Mutating an antibody Fv against a bacterial TUDOR domain protein

The target is the hypervirulence associated protein TUDOR domain-containing protein of Enterobacterales.

Target sequence: MSQKEFAVGDEVTWTSQAQGYEREKTGTVVAVLKPHANFTNKHRESFPDLFKSAGVGYPRDEISYVVSVPQGKTGKAKPKHYWPRTSALKAAK

Starting Fv, numbered sequentially along each chain: VH: QVQLVQSGAEVKKPGSSVKVSCKASGGSFSDYALHWVRQAPGQGLEWMGIINPGSGKTYYNQRFKGRVTITADESTSTAYMELSSLRSEDTAVYYCAREVYEDDYYLGLGVWGQGTLVTVSS VL: DIVMTQTPLSLSVTPGQPASISCRSSQSLEDEFSDDQLHWYLQKPGQSPQLLIYEVSNRFSGVPDRFSGSGSGTDFTLKISRVEAEDVGVYYCMQSTLYPITFGQGTKLEIK

Structure prediction before any mutation:
């Protein structure tokens, strides 16, 4: 059985719920987290928007990914970072 | 200056539970994670778990298999650790410890409570 | 769980002489975004632990410069260039790379 594995630089998509509607997000993998991995100061410096509220959440028992999504009409705004569930990710083409 | 003050020593019988308190003063309670660490007599340090007081989210060392529950009360700036189904090997000093940061850079567990001795004996 | 192994477990040092404590992890503490999350704590007699060194080599506020840390991967060292009486206690390494957070068994430093 093959498992989903992505690398930094891979493009991925996933579907999220927004106000009762499904929305597809597409972005680039910018960090890989081993199972049970703690976030580091390099993560906090690289993705400050991900850590803006108290607590980033639980360590996960599977490999997981921080994904960078371009923002704004032209893609020139600061990207937003997400930590989606690995099971939701698909390779973008 | 942030200080953590813990509840007093306790003597418990096997099979009972204990709830140790950790009151924070001199700083924001909700902004920084709090850890619980224990030390059996003459032994080293054992990490039990972590709570984010602002969100209430927790993560536990699976060694305790659901016997540990960590909570926080923002209104009193107090965290609690409850350990159930006590055994003699749970005799230890229990510490709370708070994460410290410098300009959003994590430095480690820089503030520790004084410790609470829990003795479990029949 | 990552097992942290300290050597020696006990150390007796003449004042003014150097001391060295080794800490070895059962697996690498390094990864793409890891800063080798290996830390050192000192527990003086009758006191709570205190943070000494964070991320291998950085001294916490107020820690004298006679304390230094080094290492990477699985092998880490704490050195005290000139041991003083106030350095007596038990030294612990701690990893925070993977949950659960784990400590070494401790190294008791004594003055002889």
């Amino acid at each position: 059985m093959s498992q989903k594995e992505f690398a930094v630089g891979d493009e991925v998509t996933w579907t999220s719920q927004a106000q009762g509607y499904e929305r597809e997000k597409t972005g680039t993998v910018v960090a890989v987290l081993k199972p049970h991995a703690n976030f580091t100061n390099k993560h906090r410096e690289s993705f400050p928007d991900l850590f803006k509220s108290a607590g980033v959440g639980y360590p996960r028992d599977e490999i997981s990914y921080v994904v960078s999504v371009p923002q704004g009409k032209t893609g020139k705004a600061k990207p937003k970072h997400y930590w989606p569930r690995t099971s939701a990710l698909k390779a973008a083409k | 200056q942030v200080q953590l003050v813990q509840s007093g020593a306790e003597v418990k019988k096997p099979g009972s539970s204990v709830k140790v308190s950790c009151k924070a003063s001199g700083g924001s309670f909700s902004d920084y994670a709090l850890h619980w660490v224990r030390q059996a007599p003459g032994q080293g340090l054992e990490w039990m778990g972590i709570i984010n007081p602002g969100s209430g989210k927790t993560y536990y060392n699976q060694r305790f298999k659901g016997r540990v529950t960590i909570t926080a009360d923002e209104s009193t700036s107090t965290a609690y650790m409850e350990l159930s189904s006590l055994r003699s090997e749970d005799t230890a000093v229990y510490y709370c410890a708070r994460e410290v940061y410098e300009d959003d850079y994590y430095l480690g567990l820089g503030v520790w409570g004084q410790g609470t001795l829990v003795t479990v004996s029949s | 769980d990552i097992v942290m192994t300290q050597t020696p477990l006990s150390l007796s040092v003449t004042p003014g002489q150097p001391a060295s404590i080794s800490c070895r992890s059962s697996q690498s503490l390094e990864d793409e975004f890891s800063d080798d999350q290996l830390h050192w704590y000192l527990q003086k007699p009758g006191q709570s632990p205190q943070l000494l060194i964070y991320e291998v080599s950085n001294r916490f506020s107020g820690v004298p410069d006679r304390f230094s840390g080094s290492g990477s991967g699985t092998d880490f060292t704490l050195k005290i260039s000139r041991v003083e009486a106030e350095d007596v206690g038990v030294y612990y390494c701690m990893q925070s790379t993977l949950y659960p957070i784990t400590f070494g068994q401790g190294t008791k430093l004594e003055i002889k």

Every structure and binding outcome here is computed from modelled interfaces, not measured.

For valine in place of light-chain Phe33 and tyrosine in place of light-chain Gln37, the predicted outcome is a loss of affinity. The phenylalanine lies against target Lys42, His43, Ser46 and Phe47, and the glutamine against target Thr40. Valine may be too short or tyrosine too bulky, but the mutant cannot be placed reliably. The starting design remains the current lead.

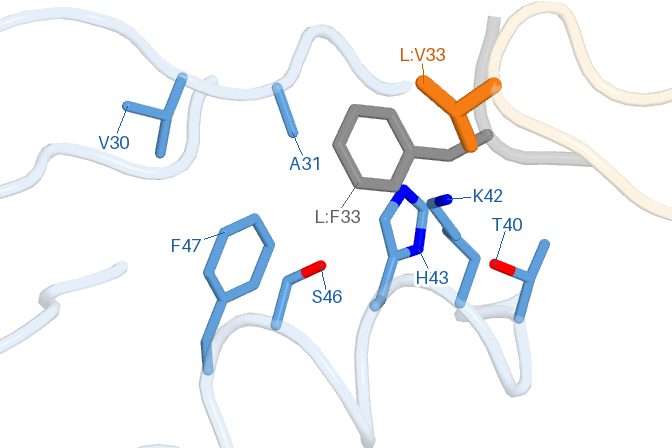
Valine (orange) in place of light-chain Phe33 (gray), with target residues (blue) including Lys42, His43 and Phe47. In every panel, a dashed line is a polar contact in that particular model; the text follows the consensus of the predictions, so the two can differ.

Were the binder to take on valine in place of heavy-chain Lys57, with methionine and phenylalanine in place of light-chain Phe33 and Tyr99, predicted binding would stay about the same. Valine still meets target Tyr58, and methionine keeps target Lys42 and His43. The new phenylalanine preserves the backbone hydrogen bond to target His36 and packing against Asn38 and Pro59, so the hydroxyl seems dispensable. None is kept.

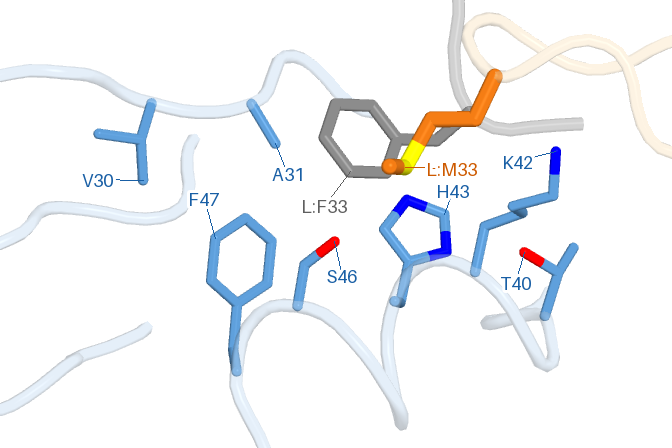
Methionine in place of light-chain Phe33, with target Lys42, His43 and Phe47.

Versus the current lead, the mutant with phenylalanine and glutamate in place of heavy-chain Lys57 and Tyr106 is predicted to bind far more weakly. The lysine rests on target Tyr58, and the tyrosine's backbone bonds to target Asn41. With no dependable model of the new complex, neither mutation can be singled out, and both are dropped.

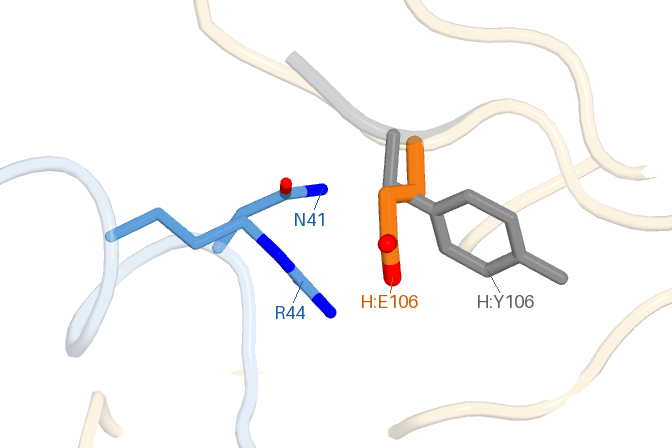
Glutamate in place of heavy-chain Tyr106, overlaid on the earlier pose, with target Asn41 and Arg44.

Aspartate in place of heavy-chain Ala33, with alanine in place of light-chain Asp35, is computed to strengthen binding. The light chain gives up a salt bridge to target Lys42, but the new aspartate touches and hydrogen-bonds to target Tyr58, where alanine had no steady contact. Bonds also appear from the heavy-chain Asn52 backbone to target Tyr58 and from heavy-chain Tyr59 to target His36. These gains plausibly outweigh the lost bridge, and the mutant becomes the current lead.

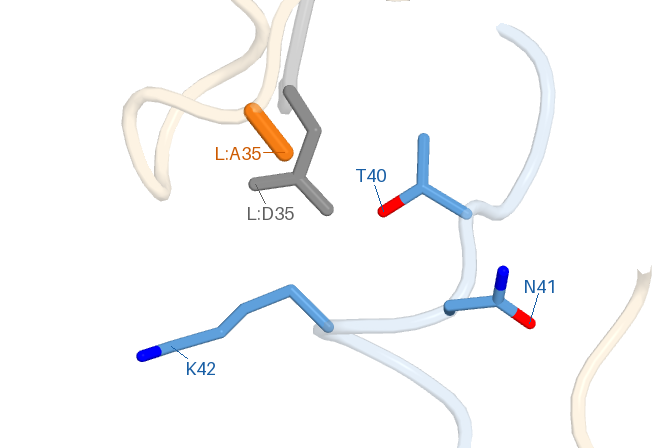
Alanine in place of light-chain Asp35, with target Thr40, Asn41 and Lys42.

For glycine in place of heavy-chain Asp103 and leucine in place of light-chain Ser96, the predicted outcome is a gain of affinity. The first position has no lasting target contact either way, and the second keeps its backbone bond to target Asn38. The contacts leave the gain unexplained. Both mutations are carried forward.

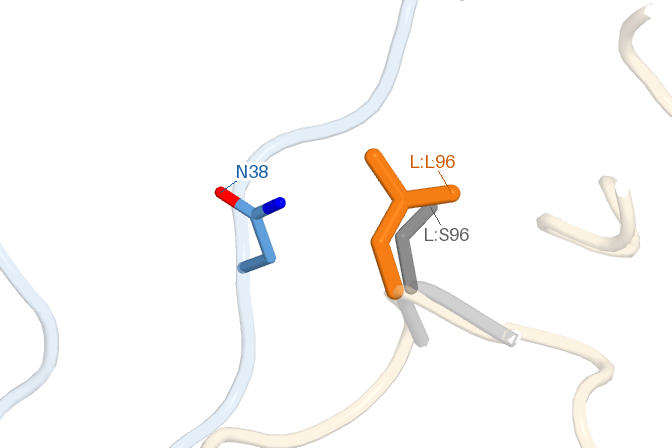
Leucine in place of light-chain Ser96, with target Asn38.

Were the binder to take on isoleucine and proline in place of heavy-chain Asp33 and Tyr105, plus arginine in place of light-chain Glu32, the expected result would be a large loss of binding. In the current lead, the aspartate bonds to target Tyr58, the tyrosine meets target Asn41, and the glutamate bonds to the backbone of target Val32. Isoleucine cannot supply a side-chain hydrogen bond, proline constrains the loop and arginine reverses a charge. Any could matter, but the mutant's placement is uncertain, and it is discarded.

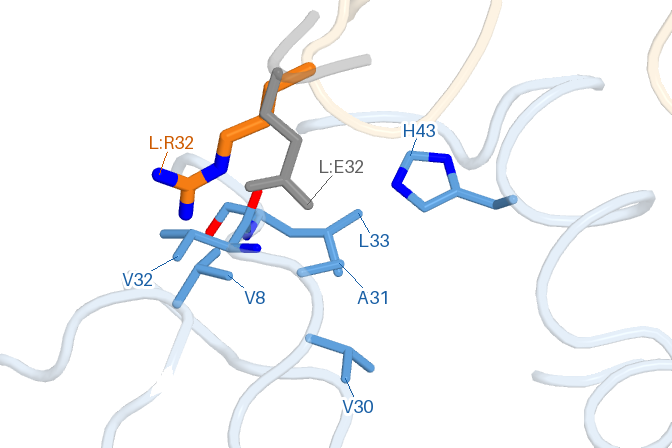
Arginine in place of light-chain Glu32, overlaid on the earlier pose, with target Ala31 and Val32.

Versus the current lead, the mutant with histidine in place of heavy-chain Tyr106, and asparagine and methionine in place of light-chain Asp31 and Glu32, is predicted to be much the weaker binder. The two carboxylates bond to target Thr40 and Val32. Removing them may loosen their loop's hold, though no trustworthy structure confirms this. The mutations are dropped.

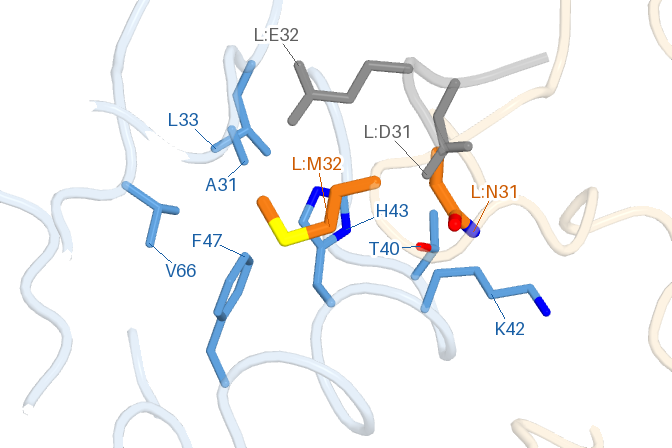
Asparagine and methionine in place of light-chain Asp31 and Glu32, overlaid on the earlier pose, with target Ala31, Thr40 and His43.

Leucine in place of both heavy-chain Gly108 and light-chain Thr97 weakens predicted binding. The heavy-chain leucine only grazes target Asn38, while the light-chain one retains the backbone bond to it. Hydrogen bonds even appear elsewhere, so the contacts do not explain the loss. Neither leucine is kept.

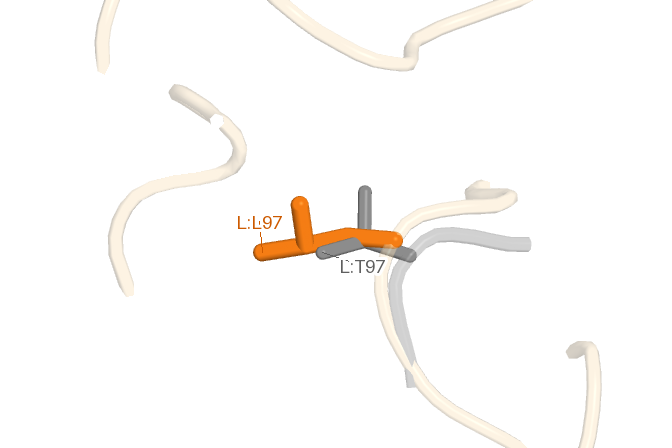
Leucine in place of light-chain Thr97, with no target residue near enough to draw.

For aspartate in place of light-chain Ala35 and serine in place of both light-chain Leu96 and Thr97, the predicted outcome is essentially unchanged affinity. Both serines keep the bonds to target Asn38, as suits contacts made by the main chain. The alanine brushed target Thr40 and Lys42, and the restored aspartate does not recover its salt bridge. The current lead stands.

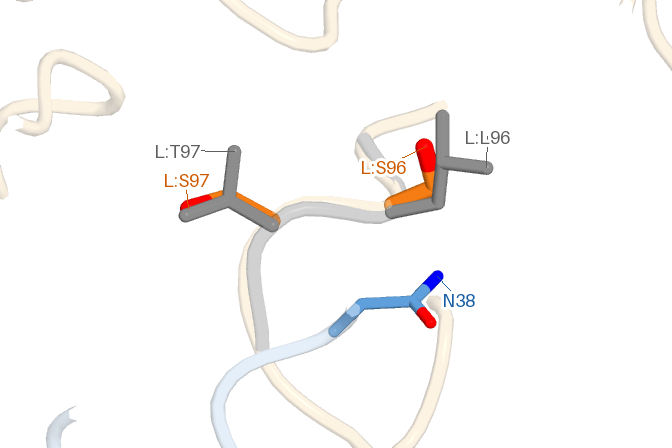
Serines in place of light-chain Leu96 and Thr97, with target Asn38.

Were the binder to take on aspartate in place of heavy-chain Lys57 and serine in place of light-chain Thr97, predicted binding would improve. Contact with target Tyr58 and the backbone bond to target Asn38 both persist. The charge reversal may help, although no new contact shows how. Both mutations join the current lead.

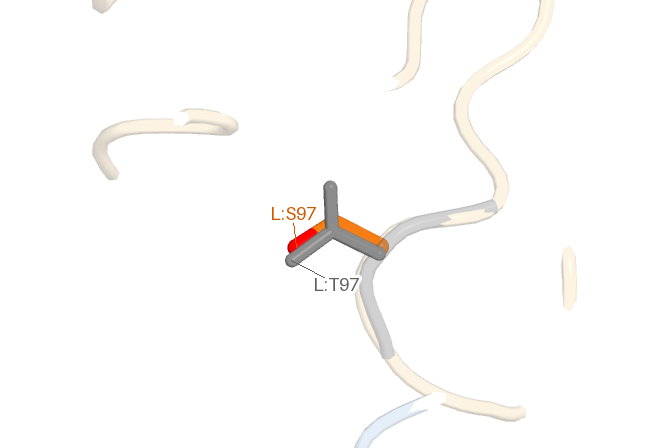
Serine in place of light-chain Thr97, with no target residue in range.

Versus the current lead, the mutant with lysine and isoleucine in place of heavy-chain Ile51 and Asp57 is predicted to be the weaker binder. The new isoleucine retains target Tyr58 and adds Gly55, but the lysine loses a faint touch on Tyr58, and heavy-chain Tyr59 loses its bond to target His36. A more positive loop may be unfavorable here. The mutant is set aside.

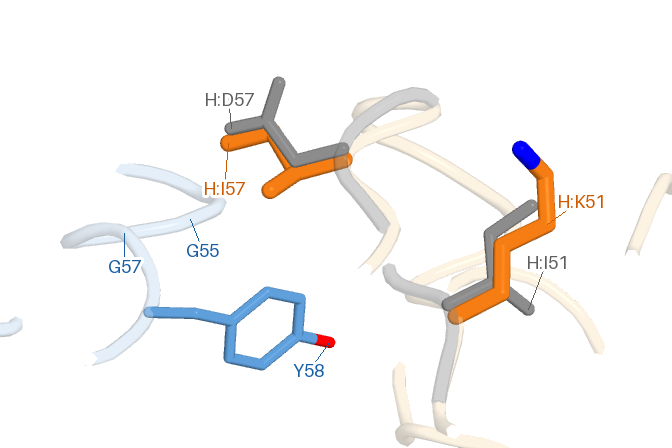
Lysine and isoleucine in place of heavy-chain Ile51 and Asp57, with target Gly55, Gly57 and Tyr58.

Leucine in place of heavy-chain Tyr106, with threonine in place of light-chain Ser97, leaves modelled binding about as it is. Their backbone bonds to target Asn41 and Asn38 survive, leucine reaches target Arg44, and heavy-chain Tyr105 gains a bond to target Glu45. The ring of heavy-chain Tyr106 thus seems inessential. Neither mutation is adopted.

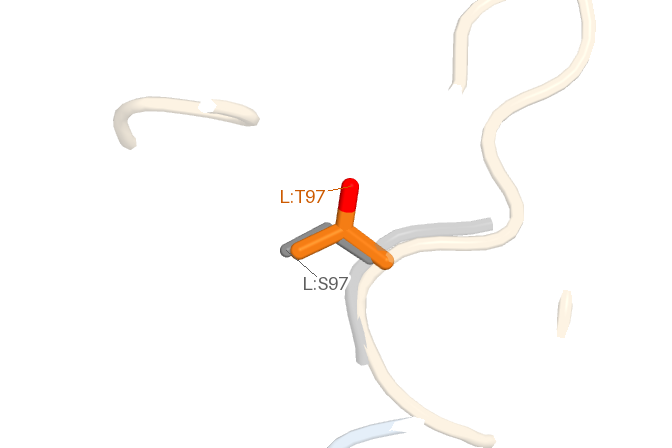
Threonine in place of light-chain Ser97, with no target residue in range.

For alanine in place of heavy-chain Asp33 and serine in place of light-chain Leu96, the predicted outcome is a loss of affinity. Alanine forfeits the hydrogen bond to target Tyr58, while serine keeps the backbone bond to target Asn38. Light-chain Asp31 also lets go of target Thr40. Since this serine appeared in a neutral mutant earlier, the missing aspartate is the likelier cause. The current lead is retained.

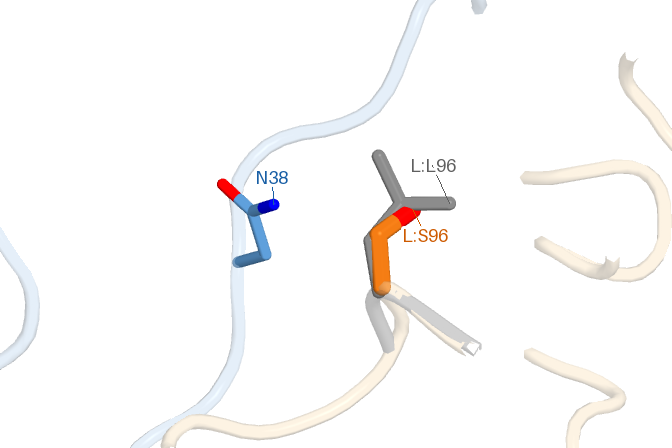
Serine in place of light-chain Leu96, with target Asn38.

Were the binder to take on asparagine in place of heavy-chain Ser55, with serine and aspartate in place of light-chain Asp36 and Gln37, the expected result would be improved binding. Asparagine just reaches target Ala54, serine makes no steady contact, and aspartate trades packing against target Thr40 for a light touch on Phe39 and Thr40. Elsewhere, heavy-chain Tyr106 gains target Arg44 and light-chain Asp31 gains target His43, while heavy-chain Tyr59 releases target His36 and Pro59. The benefit may lie in this wider resettling. All three mutations are kept.

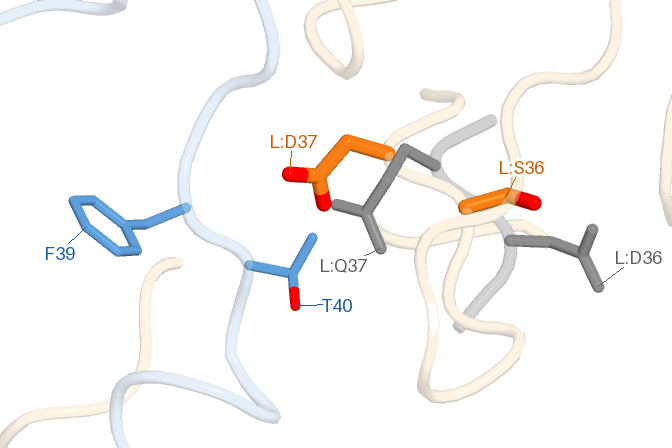
Serine and aspartate in place of light-chain Asp36 and Gln37, with target Phe39 and Thr40.

Versus the current lead, the mutant with serine in place of heavy-chain Val100, and lysine and proline in place of light-chain Asn58 and Ile101, is predicted to be the stronger binder. None of these positions steadily contacts the target before or after, so an effect on loop shape is only a guess. This mutant becomes the current lead.

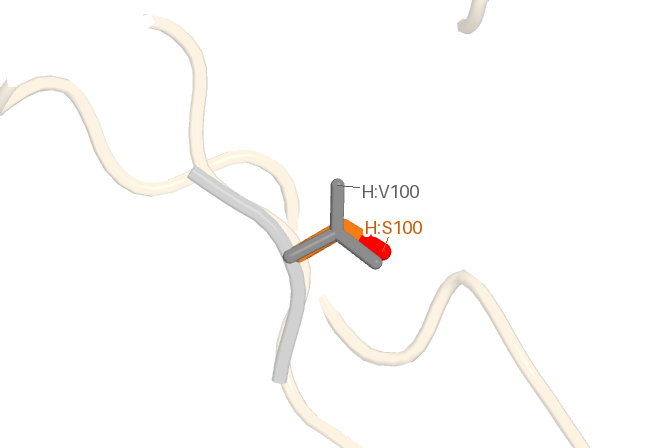
Serine in place of heavy-chain Val100, with no target residue near enough to draw.

Lysine and aspartate in place of light-chain Asp31 and Leu98 are computed to weaken binding. Lysine loses the bond to target Thr40 and contact with His43, and neighboring light-chain Glu32 releases target Ala31 and Val32. The new aspartate only skims target Ala37 and its neighbors, where leucine offered nonpolar packing. Either mutation could be responsible, and both are dropped.

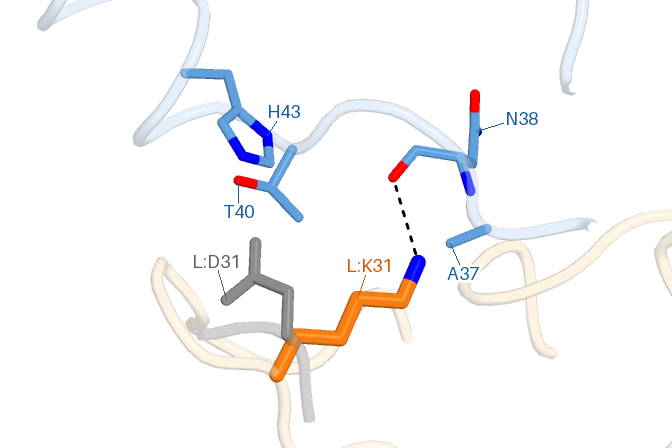
Lysine in place of light-chain Asp31, with target Ala37, Asn38, Thr40 and His43.

The current lead, last changed at heavy-chain Ser100 and light-chain Lys58 and Pro101, is the best design overall. It has a confidently modelled interface and is predicted to bind far better than the start.

Final sequence: VH: QVQLVQSGAEVKKPGSSVKVSCKASGGSFSDYDLHWVRQAPGQGLEWMGIINPGNGDTYYNQRFKGRVTITADESTSTAYMELSSLRSEDTAVYYCARESYEGDYYLGLGVWGQGTLVTVSS VL: DIVMTQTPLSLSVTPGQPASISCRSSQSLEDEFSASDLHWYLQKPGQSPQLLIYEVSKRFSGVPDRFSGSGSGTDFTLKISRVEAEDVGVYYCMQLSLYPPTFGQGTKLEIK

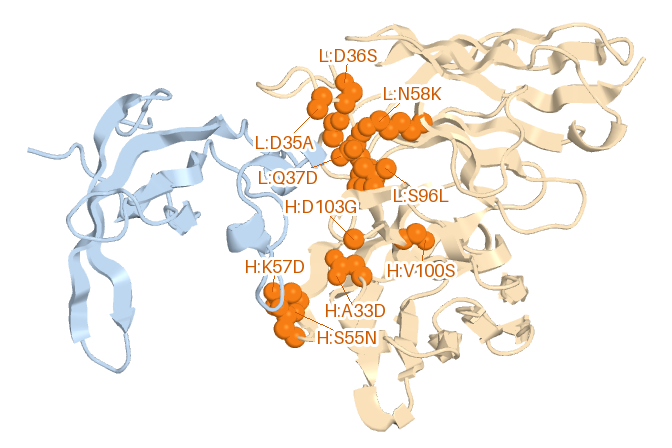
The final complex, with the target pale blue, the binder pale orange and side chains that differ from the start as orange spheres.

The predictions favor surrounding target Tyr58, with heavy-chain Asp33 and the Asn52 backbone supplying hydrogen bonds and heavy-chain Ile50, Asp57 and Tyr59 supplying packing. They favor acidic light-chain Asp31 and Glu32 facing target Thr40 and the Val32 backbone, a large hydrophobic residue at light-chain position 33 against target Lys42 and His43, and nonpolar light-chain Leu98 on target Ala37. Light-chain positions 96, 97 and 99 and heavy-chain position 106 hold target His36, Asn38 and Asn41 through the main chain and accept some side-chain variation, while the salt bridge to target Lys42 appears expendable. Although the mutations always came in groups, the predictions argue against removing the carboxylates at heavy-chain 33 or light-chain 31 and 32, putting lysine at heavy-chain 51, placing glutamate or histidine at heavy-chain 106, or pairing leucines at heavy-chain 108 and light-chain 97.